# Shaping a minibinder against a TfoX N-terminal domain protein

The target is a TfoX N-terminal domain-containing protein from Actinomycetes, and the binder has 63 residues in four helices. Nothing here has been assayed: every structure and every effect on binding is a model's prediction.

Target sequence: MAYDEQLAARVRELVPPGTAETRMFGGLAFMVNTHMALSLSGDGLLVRVDDPEAAAARGAEEMRMGERVMTGFMRVPAAALATDDALAGWVGPAVAEAQATPPKVRKTPKTPRRPKGSDKNG

Starting binder: PSEADAERLFTIAETGGPVAARRAEREMMRFLRENGHEAGSPISNFVMIWLDENSDTFLDELQ

Backbone model:
């Protein structure tokens, strides 16, 4: 079992229409504006946060692998997702941050995109 | 992948040039995709998030 299907249904009601879902590594990622806004993992969430201290006060947990500490995302355990209001409080800001981040370049460019405003293709 | 393998790939991607970084990220995706690690494992979480932040082809590779 890779992720909580009922939690997925709850998240689907909160993300923008047309938000892409990607199953990978046994989880389910919600992609917003070319970025992962959040991912379901086990019975909890991995969510974008911009204020880790505030998130920790609400029950989010720092993620570690060896000496590496993850920045930009935190894990929210099931206990902190029990009500719809709590879930919306995690999902909404994560989606908004992804929406505000410039979208990724879609191809593998061999030459960097020109920094000048050369949008006149002629 | 073991934690040591993942940390080595992250180190290569962080310290190498753009070509080395792209090779490392493709290897991360392929290895995790092929090995089916548990959801919520530290390796899966770090790889997904690293790829989301550092790969400009990540979304294309998954669709």
């Amino acid at each position: 079992m890779a992720y909580d299907e009922q939690l997925a249904a709850r998240v689907r009601e909160l993300v923008p229409p047309g938000t892409a879902e990607t199953r990978m590594f046994g989880g389910l990622a919600f992609m917003v504006n070319t970025h992962m806004a959040l991912s379901l993992s086990g019975d909890g969430l991995l969510v974008r946060v911009d204020d880790p201290e505030a998130a920790a006060a609400r029950g989010a947990e720092e993620m570690r692998m060896g000496e590496r500490v993850m920045t930009g995302f935190m894990r929210v355990p099931a206990a902190a997702l029990a009500t719809d209001d709590a879930l919306a409080g995690w999902v909404g800001p994560a989606v908004a941050e992804a929406q505000a981040t410039p979208p990724k370049v879609r191809k593998t460019p061999k030459t960097p995109r020109r920094p000048k405003g050369s949008d006149k293709n002629g | 992948p073991s934690e040591a393998d993942a940390e080595r790939l992250f180190t290569i991607a962080e310290t190498g040039g753009p070509v080395a970084a792209r090779r490392a990220e493709r290897e991360m995706m392929r290895f995790l995709r092929e090995n089916g690690h548990e959801a919520g494992s530290p390796i899966s979480n770090f790889v997904m998030i690293w790829l989301d932040e550092n790969s400009d082809t990540f979304l294309d590779e998954l669709q």

Binder helix 3 lies across the middle of the site, with F46 against the target's M63–M70 loop and I49 on target M36, M70 and F73. Helix 1 flanks that loop, packing on target M65 and pairing its own E14 with target R68. On the other side, binder L32, M48 and F58 gather around target M24 and F25.

Each round makes a few swaps in the binder and is compared with the best design so far.

## Round 1

With F10I and I43R, the design comes out ahead in the prediction. The smaller I10 still packs on target M65 and R68, while R43, like the isoleucine before it, only grazes M65. The new contacts arise elsewhere: binder T11 hydrogen-bonds to target R68, and binder M29 and R33 reach target F25. Some others are lost, and neither swap can be credited alone. Both carry forward.

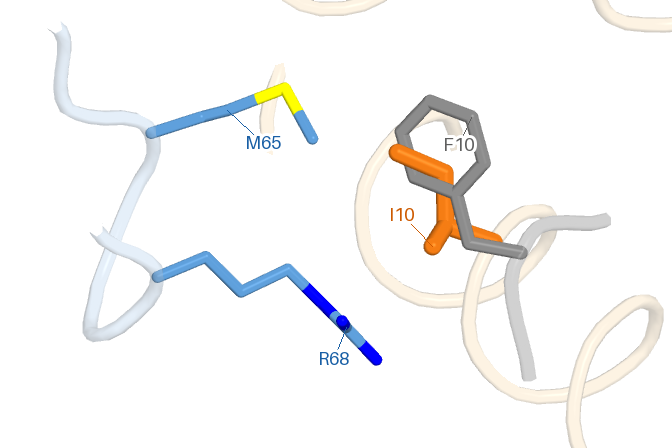
F10I beside target M65 and R68, with the old side chain gray, the new one orange and target residues blue. The close-ups each come from a single predicted structure, whose polar contacts are dashed; the text goes by what most predictions agree on, which may be fewer bonds.

## Round 2

R33K and D60F lower the predicted affinity. The shorter lysine gives up arginine's packing on target F25, and binder M29 leaves that ring too. F60 rests against target R106 but cannot form the salt bridge that aspartate makes. Either loss could matter, and both swaps are dropped.

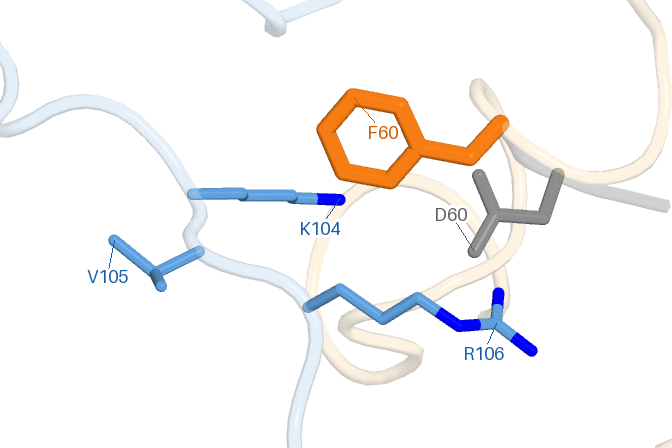
D60F near target K104, V105 and R106, with the old binder laid onto the new pose.

## Round 3

A39F, G40I and T57I leave the prediction about level. I40 packs on target A2 and G26 in place of glycine's backbone hydrogen bond to target S41, while F39 loses G26 and only brushes F25. I57 gains a backbone hydrogen bond to target K104. The extra bulk seems to trade contacts without improving the fit, and none of it is kept.

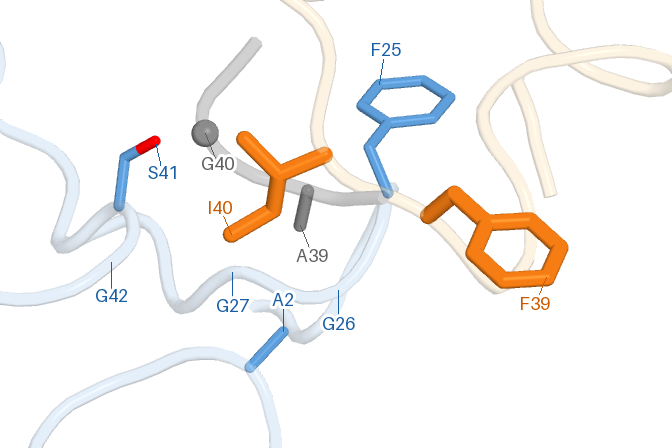
G40I and A39F near target A2, F25, G26 and S41.

## Round 4

Predicted affinity holds roughly steady with D5E, F46Y and I49V. Position 5 stays off the target. Y46 covers the same target loop apart from V69, and V49 exchanges target L46 for M36 while keeping M63, M70 and F73. These conservative swaps appear tolerated, but the best design so far stands.

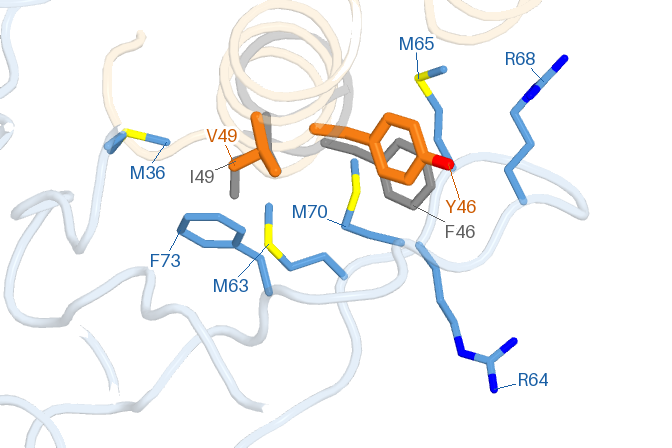
F46Y and I49V against target M36, M63, M65, R68, M70 and F73.

## Round 5

The design carrying N45S, F46H and D56L is predicted to bind more weakly. Serine loses asparagine's hydrogen bond to target S41 and most of its packing on target L46. H46 hydrogen-bonds to the target's M70 backbone, but a polar ring may sit less comfortably among methionines. L56 finds target P109, while binder I10 and T11 release target R68. All three swaps are discarded.

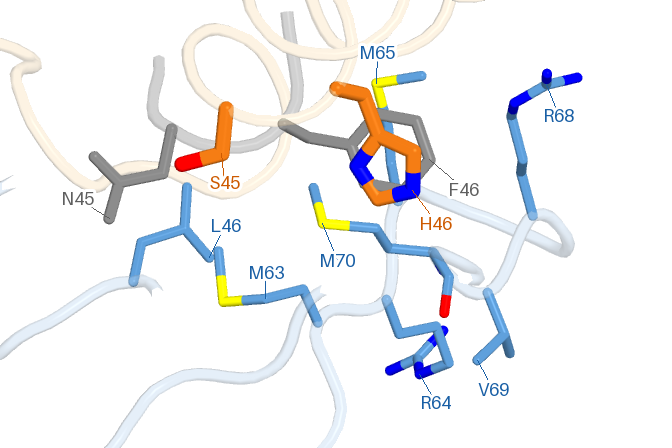
F46H and N45S beside target L46, M63, M65, R68 and M70.

## Round 6

For F46Y with D52S, the predicted effect is positive. Tyrosine keeps all of phenylalanine's loop contacts. Serine retains the backbone hydrogen bond to target K104 but gives up the salt bridge to it and the packing on target M36, so the contacts do not explain the gain. Removing a partly buried charge might help, though that is conjecture. Both swaps are kept.

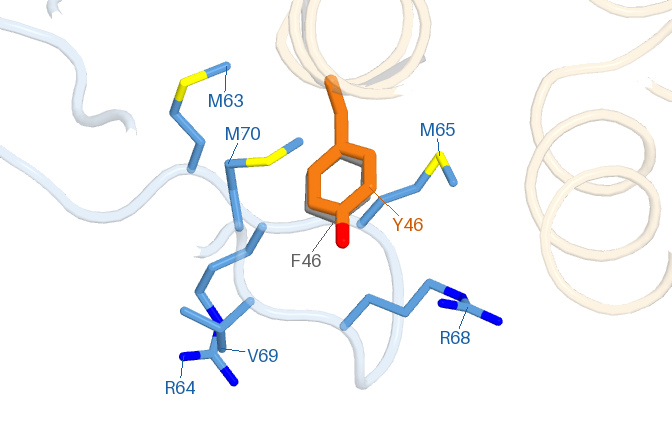
F46Y against the target loop from M63 to M70.

## Round 7

I49L and E53K come out behind in the prediction. Leucine loses target M36 but keeps the rest of the hydrophobic patch. K53 hydrogen-bonds to target T71 at the cost of glutamate's salt bridge with target R48. Since valine at 49 appears tolerated, I suspect the charge reversal, although the pair is not separated. Neither stays.

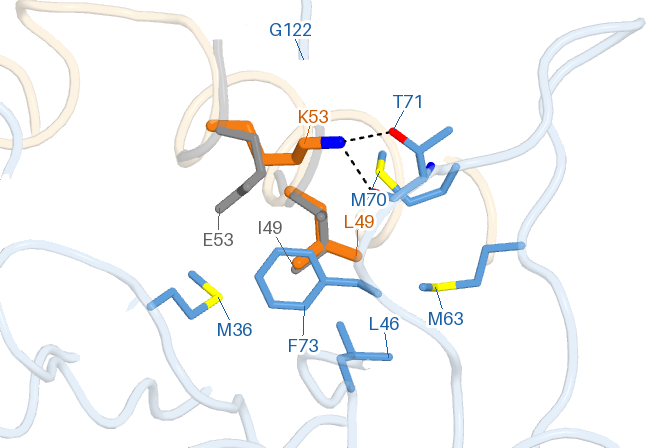
I49L and E53K near target M36, L46, M70, T71 and F73.

## Round 8

Predicted affinity falls with E14R and M29I. The salt bridge to target R68 becomes a close approach of like charges. The shorter, branched I29 scarcely reaches target F25, and binder M48 loses that ring as well. Both flanks of the interface seem to suffer, and the swaps are dropped.

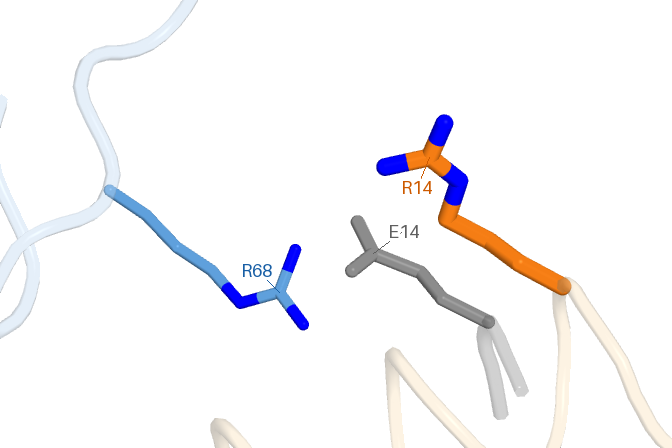
E14R next to target R68.

## Round 9

G36A and E61D give a design predicted to bind more tightly. Alanine's methyl group turns a glancing approach to target F25 into real packing, and it may also stiffen the binder loop. Position 61 has no steady target contact with either residue. That makes A36 the likelier contributor, and both carry forward.

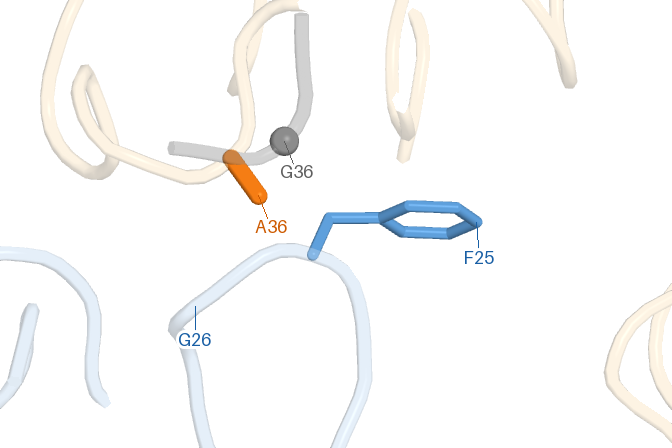
G36A beside target F25 and G26.

## Round 10

E34R and I49V make little difference to the prediction. Position 34 stays clear of the target with either charge. V49 loses target L46 but holds M36, M63, M70 and F73, again suggesting that this patch accepts a slightly smaller branched side chain. The best design so far is unchanged.

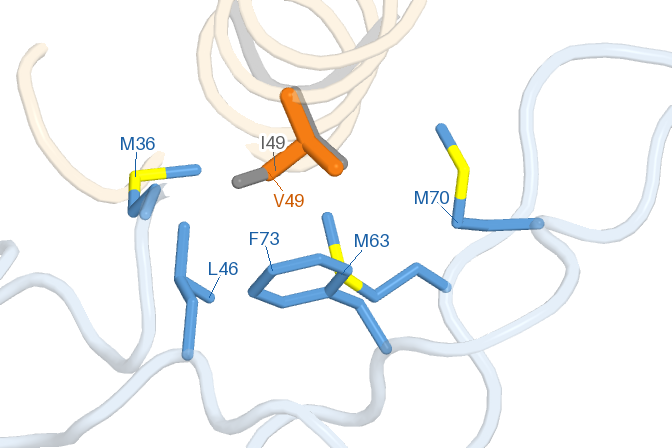
I49V among target M36, L46, M63, M70 and F73.

## Round 11

With E14K, A39T and L62R, predicted affinity falls sharply. Lysine, like arginine earlier, sets a positive charge against target R68. R62 still packs on target M24 and F25 but brings a charge to a greasy surface, and binder M48 loses F25. T39 adds a hydrogen bond to the F25 backbone, apparently too little to compensate. Nothing is kept.

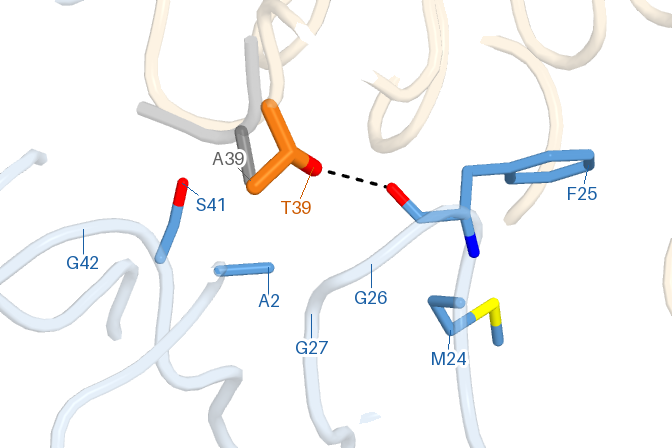
A39T near target A2, F25 and G26.

## Round 12

The predicted effect of M29W and F58L is negative. Tryptophan keeps methionine's contact with target F25, but L58 loses both M24 and F25, and binder M48 also comes off F25. Leucine probably lacks the reach and flat face that let phenylalanine fill this corner. Both swaps are set aside.

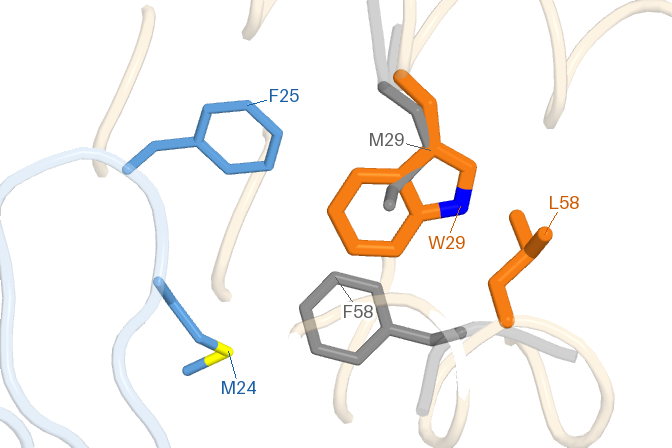
F58L and M29W around target M24 and F25.

## Round 13

Predicted affinity rises with A6L, T11Y and F31W. L6 offers target M65 a larger hydrophobic surface, and binder V47 joins it there as I10 withdraws. Y11 loses threonine's hydrogen bond to target R68, W31 stays off the target, and binder R33 and A36 release target F25. With such mixed changes, better packing around M65 is only a plausible explanation. All three carry forward.

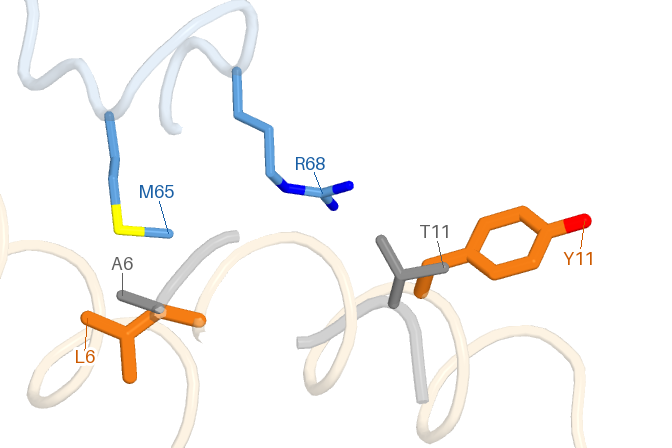
A6L and T11Y near target M65 and R68.

## Round 14

E7D, N45H and F58L leave the design behind in the prediction. D7 leaves target M65 and E67 for a salt bridge and backbone hydrogen bond with R68, while H45 preserves the contacts with target S41 and L46. L58 again loses target M24 and F25, and neighboring binder L59 and L62 shed contacts too. That recurring gap is the likeliest cause, and the swaps are dropped.

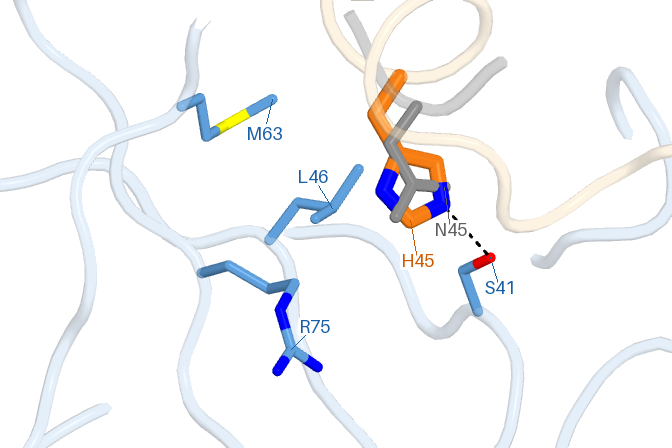
N45H beside target S41, L46, M63 and R75.

## Round 15

The prediction is essentially unchanged by E7R and Y46I. Isoleucine keeps target M63, R64, M65 and M70 but loses V69 and R68, including tyrosine's hydrogen bond to R68. R7 spreads along the same loop, packing on R68 and forming a salt bridge with target E67. One swap may offset the other, and neither is adopted.

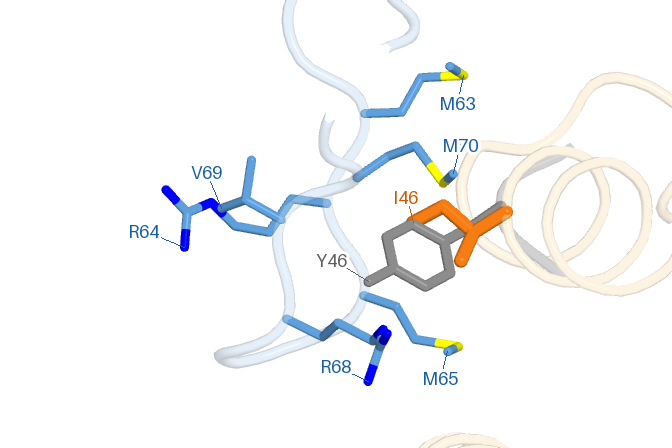
Y46I against the target loop from M63 to M70.

## Round 16

L32D and F58M are predicted to bind far more weakly. D32 hydrogen-bonds to the target's F25 backbone but puts a carboxylate against M24 and F25, where shedding its water is probably costly. M58 holds M24 and loses F25, while binder M29 and L62 also lose contacts with this pair. Both swaps are discarded.

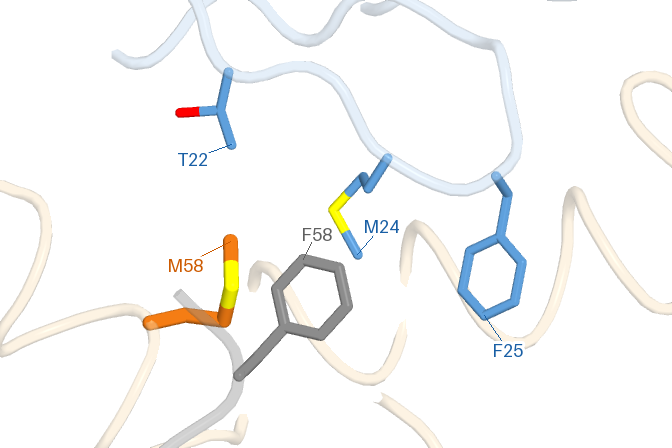
F58M near target T22, M24 and F25.

## Round 17

D56Y with F58M has a negative predicted effect. Tyrosine packs on target K107, which aspartate only skims, but this time M58 has no steady target contact. A flexible methionine seems a poor substitute for the ring, even with L32 in place. Neither swap is kept.

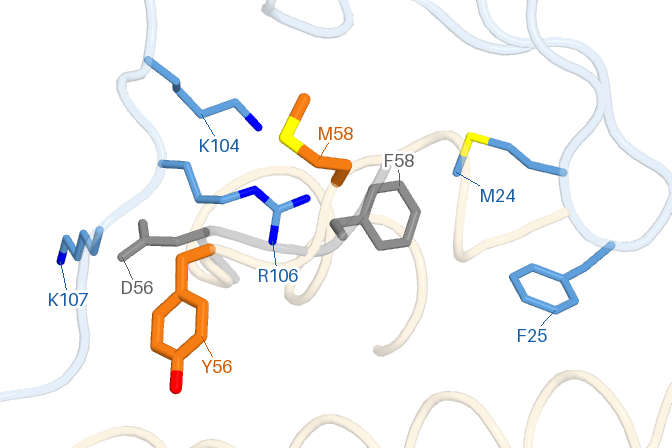
D56Y and F58M with target M24, F25, K104, R106 and K107.

## Round 18

E14Y and F58E bring a large fall in predicted affinity. Y14 loses the salt bridge and hardly meets target R68, so a pairing is gone even without repulsion. E58 abandons target M24 and F25, as one might expect of a charge beside hydrophobic side chains, and binder M29 and L62 loosen there too. Both are dropped.

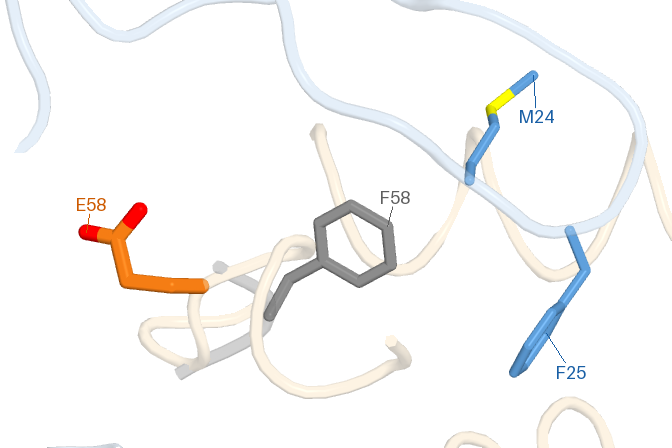
F58E beside target M24 and F25.

## Round 19

Restoring two starting residues, through I10F and Y46F, comes out behind in the prediction. F10 regains target M65, but binder V47 loses it and binder E7 loses its hydrogen bond to the target's E67 backbone. F46 packs as tyrosine does but has no hydroxyl to offer target R68. The lost hydrogen bonds may explain the result, and I10 and Y46 remain.

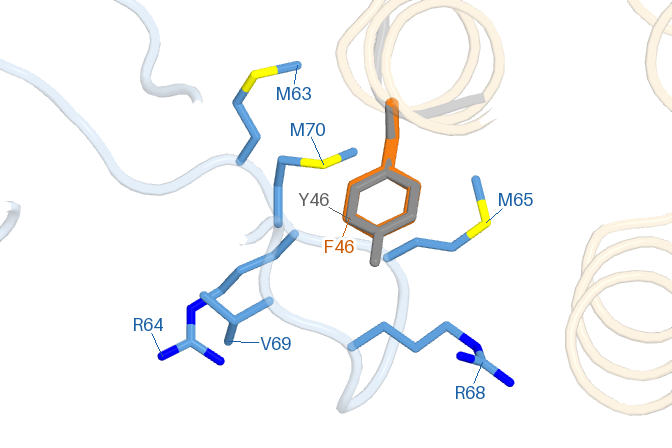
Y46F against the target loop from M63 to M70.

## What this target wants from a binder

The best design overall comes from round 13 and carries A6L, F10I, T11Y, F31W, G36A, I43R, F46Y, D52S and E61D. It is predicted to bind far more tightly than the start, with a confidently modelled interface.

Final binder: PSEADLERLIYIAETGGPVAARRAEREMMRWLRENAHEAGSPRSNYVMIWLSENSDTFLDDLQ

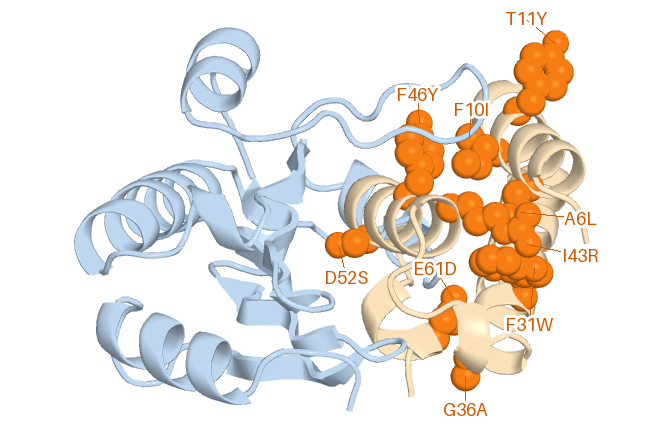
The final complex, with the target pale blue, the binder pale orange and side chains that differ from the start as orange spheres.

Because the swaps come in groups, preferences at single positions are inferences. At the target's M63–M70 loop, the predictions favor tyrosine at binder 46, with hydrophobic L6 and V47 around target M65, and I10 and an acidic E14 at target R68. Isoleucine at 46 appears tolerable when accompanied by R7.

In the center, they favor isoleucine or valine at binder 49 on target M36, M63, M70 and F73. Beside it sit N45, hydrogen-bonded to target S41, and E53, paired with target R48. A small, neutral serine suffices at 52, where the backbone holds target K104.

Around target M24 and F25, they favor an aromatic F58 supported by hydrophobic M29, L32, M48 and L62. Every design that replaces F58 or E14 is predicted to bind more weakly. The changes to avoid are removing that ring, setting a positive charge at 14 against target R68, and putting charge at 32, 58 or 62, which features in each of the steepest predicted losses.